Interviewer: What surface of the target does this binder cover?

Designer: The target is a Zn-ribbon protein from Bifidobacterium. The binder, an antibody Fv, covers a largely hydrophobic patch formed by a loop, a helix and a strand, and reaches onto a polar, cysteine-bearing turn. All structures and binding effects here are predictions from modeling, not measurements.

Interviewer: The target sequence is: MVMTGNEDVARAEDTEDTEVVCPYCGSRNIADILCGMPAFDAELRRKLDEGKVALGSCAIEFDRPMPSHHCNDCGEEF

The starting binder is: VH: QVQLVQSGAEVKKPGASVKVSCKAFGYSLLYEPIHWVRQAPGQGLEWVGWIKFLYGDTNYAQKFQGRVTMTRDTSISTAYMELSRLRSDDTAVYYCARYNKLTRSFDIWGQGTMVTVSS VL: DIQMTQSPSSVSASVGDRVTIACRASESVEFLVNWYQQRPGKAPQLLIYAFALLQYGVPSRFSGSGSGTDFTLTINSLQPEDFATYYCQQVLSTPFTFGGGTKLEIK

Folding the sequences together gives this model.
Amino acid sequence: MVMTGNEDVARAEDTEDTEVVCPYCGSRNIADILCGMPAFDAELRRKLDEGKVALGSCAIEFDRPMPSHHCNDCGEEF
Amino acid sequence: QVQLVQSGAEVKKPGASVKVSCKAFGYSLLYEPIHWVRQAPGQGLEWVGWIKFLYGDTNYAQKFQGRVTMTRDTSISTAYMELSRLRSDDTAVYYCARYNKLTRSFDIWGQGTMVTVSS
Amino acid sequence: DIQMTQSPSSVSASVGDRVTIACRASESVEFLVNWYQQRPGKAPQLLIYAFALLQYGVPSRFSGSGSGTDFTLTINSLQPEDFATYYCQQVLSTPFTFGGGTKLEIK
């Protein structure tokens, strides 16, 4: 990890260990699923338009984990 | 610009089947489901079901289970809805619509296909 | 299935009026309600999603409010092009049911 705030370097060689990847198709084009009452403001609107977030339900399913991500390329949740 | 274009109006006798097509332009529907909604003359909107393009998964409203079949042809970006054993109360405009999974909204609609069932 | 009860079924109003249309769900739909406008002879068009977010190109005289089971569409200062039928829809769970519609007519 590069500590300097610099230029374009850096994190490149470390091709992001924390990047979320769709387990079904390998896509990196992933939206975070929002549950609850977010602030319904311009930032939410921008994130929706950019495919960074997806609107979800707060319903709890006891027999499986609630998904937290949506793949914009294959449509699966994980 | 995304557009959904549907097949033309149909006139059918009771007991027949009808197959309506919905072709997508300007956007691949491989990963987006297409929903079908109908509207009888002078009436409200009624959800029929959806189809996903990639594997052809479907979900139908219970009212139509057993009479509706949704299919797709991914090579031409086209979804189909077939309704069998038609009755006069199936007379309606049938719409296809794109369901945007991020916003949970029907943000693009086809122009509608009038299906008239009469003896 | 979640039922959406829309009222009134019709309303007669004049250009410049303020109109409010209500939609009630038979159980909580959280914030997952959309509103559509349908002009005569045309397909429905999305006006509002997530109960209050205006679709691109929709004039600011349209607004949405509510939560849980009770939702409202408000049109401030009606224009001639607003005389149409309006539908609410829940998108929490399939079948994605619509309200029965509100026909807005010129007085």
């Amino acid at each position: 990890m590069v500590m300097t705030g610099n230029e374009d370097v850096a994190r490149a060689e470390d091709t992001e260990d924390t990047e979320v990847v769709c387990p079904y198709c390998g896509s990196r084009n992933i939206a975070d699923i929002l549950c609850g009452m977010p602030a319904f403001d311009a930032e939410l609107r921008r994130k929706l338009d950019e495919g960074k977030v997806a609107l979800g339900s707060c319903a709890i399913e006891f027999d499986r984990p609630m998904p937290s991500h949506h793949c914009n390329d294959c449509g699966e949740e994980f | 610009q995304v557009q959904l274009v549907q097949s033309g109006a149909e006139v059918k006798k009771p007991g027949a089947s009808v197959k309506v097509s919905c072709k997508a332009f300007g956007y691949s529907l491989l990963y987006e489901p297409i929903h079908w909604v109908r509207q009888a003359p002078g009436q409200g909107l009624e959800w029929v079901g959806w189809i996903k393009f990639l594997y052809g998964d479907t979900n139908y409203a219970q009212k139509f289970q057993g009479r509706v079949t949704m299919t797709r042809d991914t090579s031409i970006s086209t979804a189909y809805m077939e309704l069998s054993r038609l009755r006069s109360d199936d007379t309606a405009v049938y719409y296809c619509a794109r369901y945007n999974k991020l916003t949970r909204s029907f943000d693009i609609w086809g122009q509608g296909t009038m299906v008239t069932v009469s003896s | 299935d979640i039922q959406m009860t829309q009222s009134p079924s019709s309303v007669s109003a004049s250009v410049g009026d303020r109109v409010t249309i209500a939609c009630r769900a038979s159980e909580s739909v959280e914030f997952l309600v959309n509103w559509y406008q349908q002009r005569p002879g045309k397909a429905p068009q999305l006006l509002i999603y997530a109960f209050a977010l205006l679709q691109y190109g929709v004039p600011s005289r349209f607004s949405g409010s509510g939560s849980g089971t009770d939702f409202t569409l408000t049109i401030n200062s009606l224009q001639p092009e607003d005389f149409a039928t309006y539908y609410c829809q829940q998108v929490l769970s399939t079948p994605f049911t619509f309200g029965g519609g509100t026909k807005l007519e010129i007085k």

How do we tell their residues apart?

Designer: Binder residues carry HC or LC, for heavy or light chain, and unprefixed residues are the target's. Numbering is sequential along each chain. Each variant is compared with the template, the best design so far.

Interviewer: What would you expect HC Y31H + LC Y49E + LC A50F to do to binding strength, if anything?

Designer: Probably nothing, so the template stays. HC His31 trades the tyrosine's contact with Cys74 for a hydrogen bond to the Asn72 backbone, and LC Glu49 forms a salt bridge with Arg45. LC Phe50 reaches beyond Phe40 to Pro38 and Leu55, but LC Phe31 loses Phe40 and Leu55, so gains and losses may cancel.

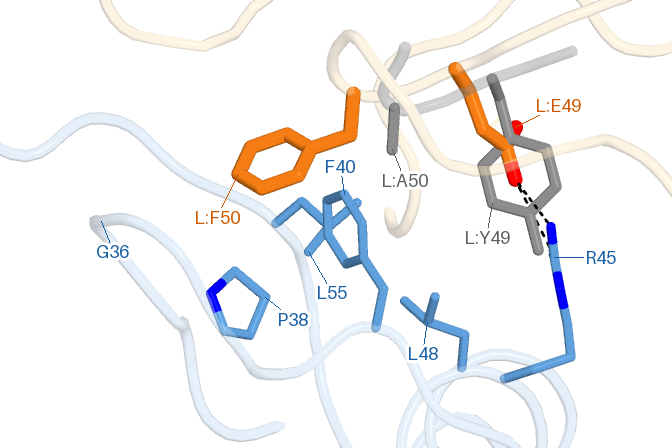
LC A50F and LC Y49E near Phe40, Arg45 and Leu55, with old side chains gray, new ones orange and target residues blue. Throughout, dashed lines are the polar contacts of just the one model drawn; some don't hold up in repeat predictions, and the text doesn't count them.

Interviewer: Does HC R104S + LC E30Y leave binding unchanged?

Designer: No, predicted binding goes down. LC Glu30 hydrogen-bonds to Ser57 and the Cys58 backbone, whereas tyrosine finds no lasting contact. HC Ser104 keeps the arginine's bond to the Leu55 backbone but no longer rests against that residue. Either loss could matter.

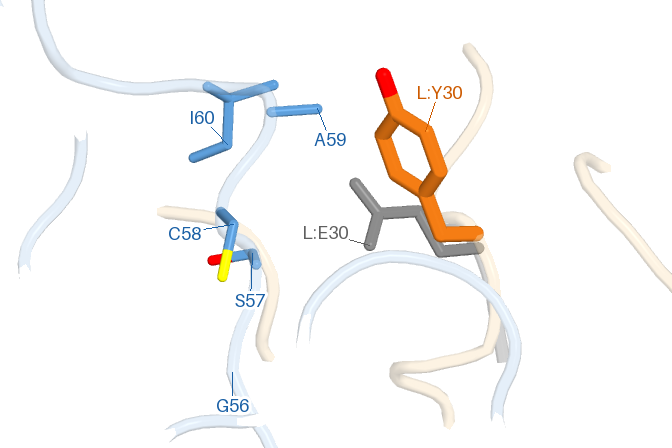
LC E30Y beside Ser57 and Cys58.

Interviewer: Would LC L32S + LC Y49K hurt how this binder sticks?

Designer: Yes, it's predicted to hurt badly. In the template, LC Leu32 only grazes Leu55 and Gly56, and LC Tyr49 grazes Arg45 and Leu48. Lysine near Arg45 might be repelled, but the variant cannot be placed reliably on the target, so that remains a guess.

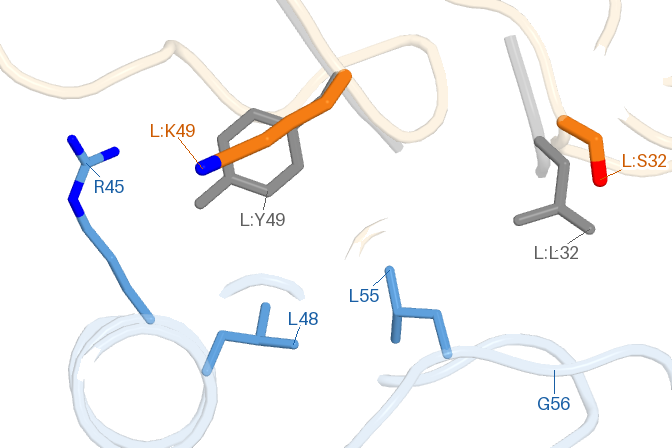
LC Y49K and LC L32S with Arg45, Leu48, Leu55 and Gly56.

Interviewer: Does binding survive HC Y31A + HC P33R + HC K101E intact?

Designer: Yes, and it is predicted to improve, making this the template. HC Ala31 still touches Asp73 and Cys74, and HC Arg33, like the proline, has no stable contact. HC Glu101 stays against His70 but loses the lysine's bond to the Gly75 backbone. Nearby, HC Lys52 gains a salt bridge with Glu76, and HC Leu54 meets Cys74. The heavy chain may sit better on this turn, though no single change can be credited.

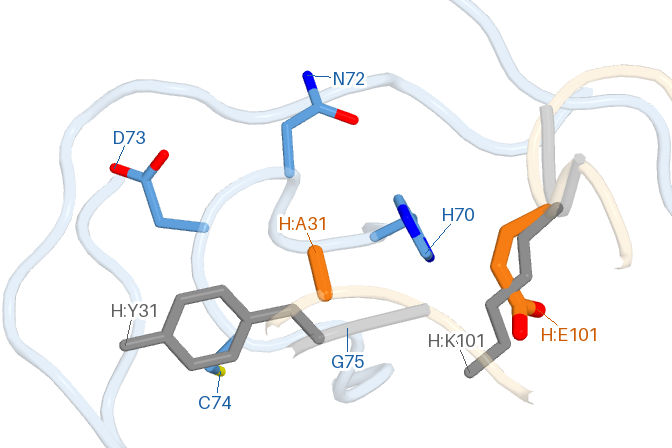
HC Y31A and HC K101E with His70, Asp73, Cys74 and Gly75.

Interviewer: Which direction does affinity move with HC Y55N + LC F51A?

Designer: Nowhere; it is predicted to stay put. HC Asn55 largely withdraws from Glu76, and LC Ala51 gives up the ring's contacts with Met37 and Phe40. New contacts from HC Lys52 to Cys74 and Gly75 may compensate. The template stays.

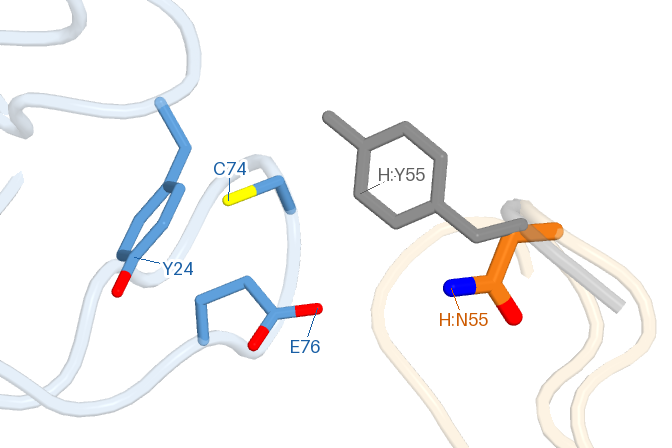
HC Y55N near Cys74 and Glu76.

Interviewer: What would you expect from HC Y55K + LC L92M?

Designer: Probably no difference in binding, so neither is kept. HC Lys55 adds a salt bridge to Glu76, where tyrosine simply rests, and LC Met92 touches Ser57 more fully than leucine. The cost of taking charges out of water may offset the new pairing.

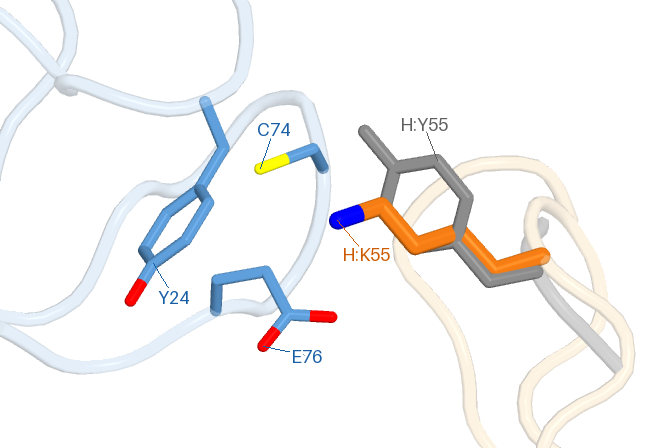
HC Y55K near Cys74 and Glu76.

Interviewer: Does LC F51L + LC Y56F leave binding unchanged?

Designer: Yes, essentially unchanged in the prediction, and the template stands. LC Leu51 keeps Phe40 but loses Met37. Without its hydroxyl, LC residue 56 loses a hydrogen bond to Asp49, along with its contact there and with Arg45. New contacts from LC Ala52 to Phe40 and LC Leu53 to Leu44 may balance this.

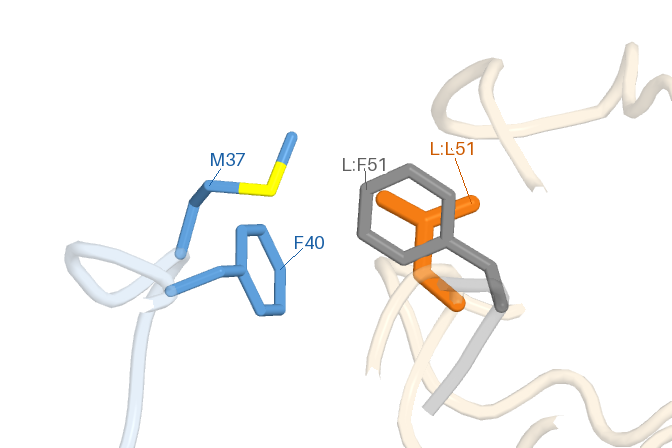
LC F51L beside Met37 and Phe40.

Interviewer: Would HC Y55W + LC F31K + LC Y49D hurt binding?

Designer: Yes, the predicted loss is large. LC Phe31 lies across Gly36, Met37, Pro38, Phe40 and Leu55, while lysine keeps only Met37, and its charge probably suits that greasy patch poorly. LC Asp49 also loses the tyrosine's hydrogen bond to Arg45. HC Trp55 adds bonds to Glu76 and the Cys74 backbone without rescuing the variant.

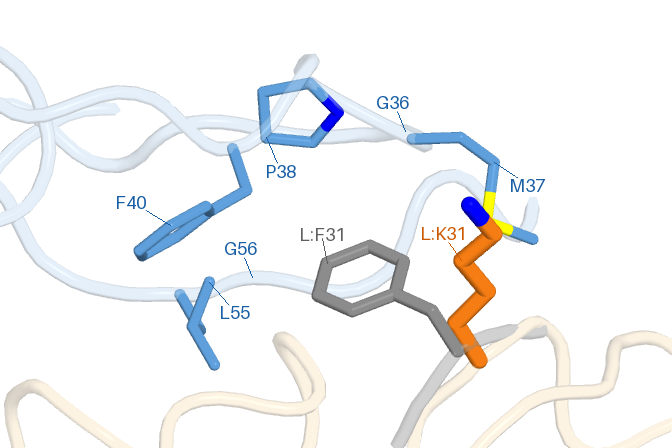
LC F31K with Met37, Pro38, Phe40 and Leu55.

Interviewer: Does binding survive HC Y55L + HC L102T + LC F31Y intact?

Designer: No, it is expected to weaken. HC Leu55 still touches Glu76. HC Thr102 keeps the backbone bond with Leu55 but loses the leucine's reach to Gly51 and His70. LC Tyr31 gains a bond to the Gly56 backbone and loses Gly36, while LC Phe51 leaves Met37. Poorer fit at either site could be responsible.

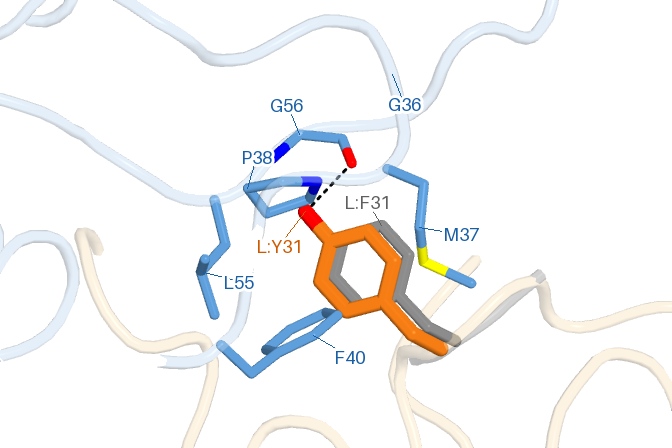
LC F31Y with Gly36, Met37, Phe40 and Gly56.

Interviewer: Which way does affinity move with LC A50L + LC L54Y?

Designer: Sharply downward, in the prediction. LC Leu50 rests on Leu55, which alanine only brushes, and LC Tyr54 preserves the backbone hydrogen bond to Arg45. These contacts don't explain the drop.

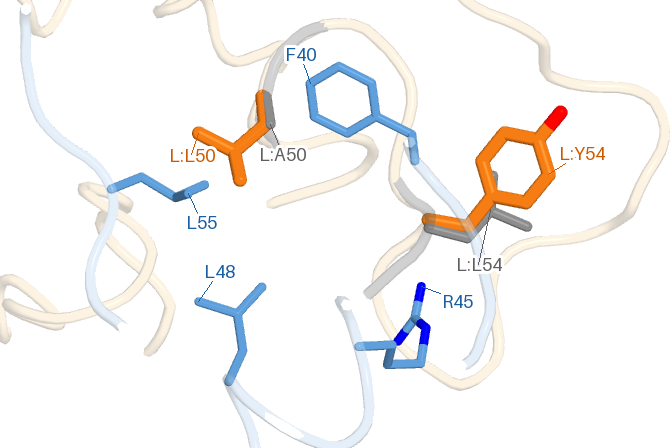
LC A50L and LC L54Y with Phe40, Arg45 and Leu55.

Interviewer: What should HC L30N + LC L53I + LC Q55E do to binding, if anything?

Designer: Probably nothing, and the template stays. HC residue 30 remains at the fringe of Asp73 and Cys74, and LC residue 55 hardly reaches Arg45 even with a negative charge. LC Ile53 keeps the leucine's hydrophobic contact with Phe40 and adds Arg45.

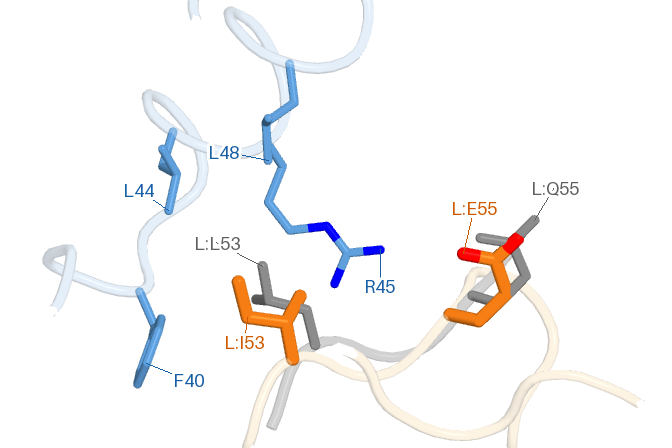
LC L53I and LC Q55E near Phe40 and Arg45.

Interviewer: Does HC L54V + HC Y55F + LC L53M leave binding unchanged?

Designer: Yes, modeled binding is about the same, so none is kept. The new side chains retain Cys74, Glu76 and Phe40 respectively, as fits such conservative changes, and the methionine also reaches Arg45. HC Arg104 exchanges its hydrogen bond to Leu55 for packing there.

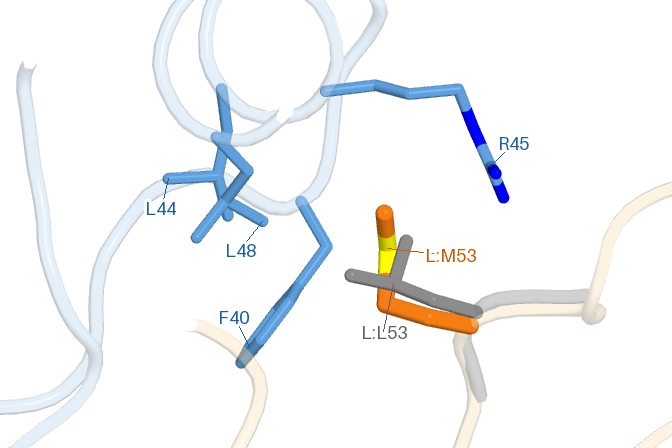
LC L53M near Phe40, Leu44 and Arg45.

Interviewer: Would HC Y55S + HC L102P hurt how it sticks?

Designer: Yes, it's predicted to hurt a great deal. HC Ser55 loses Glu76, HC Pro102 loses Gly51 and His70, and LC Phe31 slips off Pro38. The backbone bond with Leu55 persists, but proline's rigid ring may distort the loop. Other variants tolerate changes at HC 55, which makes proline the likelier cause.

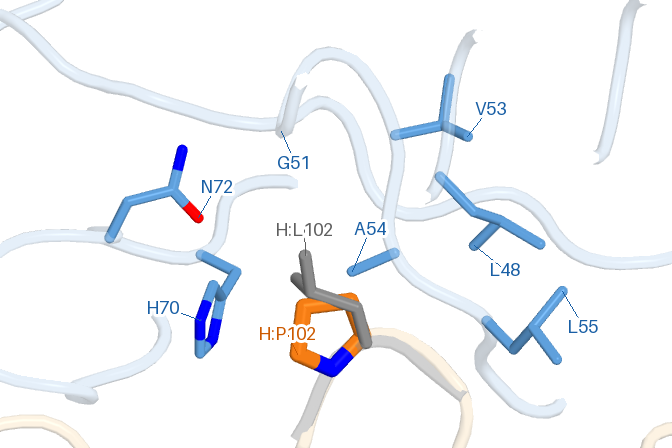
HC L102P with Gly51, Ala54, Leu55 and His70.

Interviewer: Does binding survive LC A50G + LC F51M intact?

Designer: Yes, and predicted binding improves, so this becomes the template. LC Gly50, like alanine, just brushes Phe40 and Leu55, and LC Met51 keeps the ring's partners, Met37 and Phe40. The gains are next door, where LC Ala52 meets Phe40 and LC Leu53 meets Leu44. A more pliable loop may fit better, but both gains also appear with LC F51L + LC Y56F, so they cannot be the whole explanation.

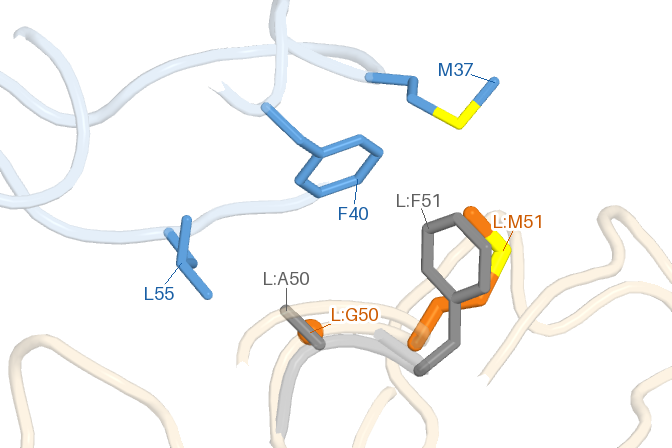
LC F51M and LC A50G with Met37, Phe40 and Leu55.

Interviewer: Which direction does affinity move with HC A31Y + HC L102N?

Designer: Upward, by the prediction, and both changes join the template. HC Asn102 gives up the leucine's contacts with Gly51 and His70, keeps Ala54 and the Leu55 backbone bond, and adds hydrogen bonds to Asn72 and the Val53 backbone. Its amide appears to satisfy polar groups that leucine cannot. HC Glu101 now bonds to His70, and HC Lys52 shifts from Glu76 to Asp73 and Cys74. The restored HC Tyr31 keeps Asp73 but loses Cys74, and its share is unclear.

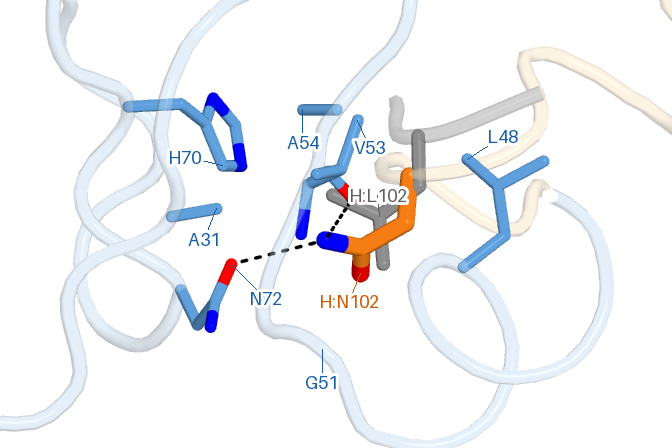
HC L102N with Val53, Ala54, His70 and Asn72.

Interviewer: What would you expect HC K52R + HC Y55N + HC N102L to do?

Designer: Probably weaken binding. Leucine at HC 102 regains Gly51 and His70 but forfeits the bonds to Val53 and Asn72. HC Arg52 loses the lysine's bond to Asp73, HC Asn55 drops already faint contacts, and HC Arg104 loses a salt bridge with Glu77. This supports a role for asparagine at HC 102 without isolating it.

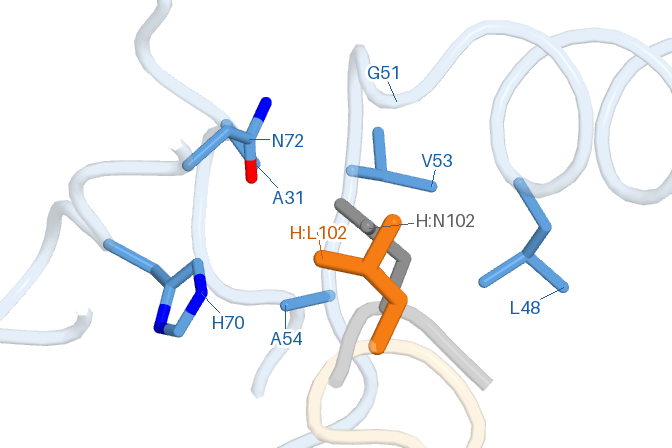
HC N102L with Val53, Ala54, His70 and Asn72.

Interviewer: Which design comes out best overall?

Designer: The one carrying HC P33R + HC K101E + HC L102N + LC A50G + LC F51M, with HC 31 back at tyrosine. It is predicted to bind far better than the start, with a confidently modeled interface. Its sequence is: VH: QVQLVQSGAEVKKPGASVKVSCKAFGYSLLYERIHWVRQAPGQGLEWVGWIKFLYGDTNYAQKFQGRVTMTRDTSISTAYMELSRLRSDDTAVYYCARYNENTRSFDIWGQGTMVTVSS VL: DIQMTQSPSSVSASVGDRVTIACRASESVEFLVNWYQQRPGKAPQLLIYGMALLQYGVPSRFSGSGSGTDFTLTINSLQPEDFATYYCQQVLSTPFTFGGGTKLEIK

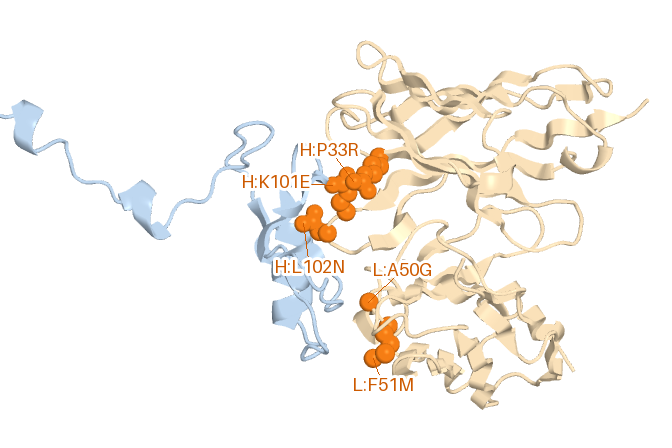
The final complex, with the target pale blue, the binder pale orange and side chains that differ from the start as orange spheres.

Interviewer: So what does this target want from a binder?

Designer: On the patch around Met37 and Phe40, the predictions favor nonpolar cover: phenylalanine at LC 31, glycine paired with methionine at LC 50 and 51, and a hydrophobic side chain at LC 53. Beside it, they favor LC Glu30 bonding to Ser57 and Cys58.

Along the strands and turn, they favor well-placed polar groups: HC Asn102 for Val53 and Asn72, its backbone paired with Leu55; HC Glu101 for His70; HC Arg104 for Leu55 and Glu77; and HC Lys52 for Asp73. HC 55 accepts varied side chains.

They argue against proline or threonine at HC 102, lysine or tyrosine at LC 31, and the pairs HC R104S + LC E30Y, LC L32S + LC Y49K and LC A50L + LC L54Y. Each warning rests on combined changes, so the blame for any one residue remains an inference.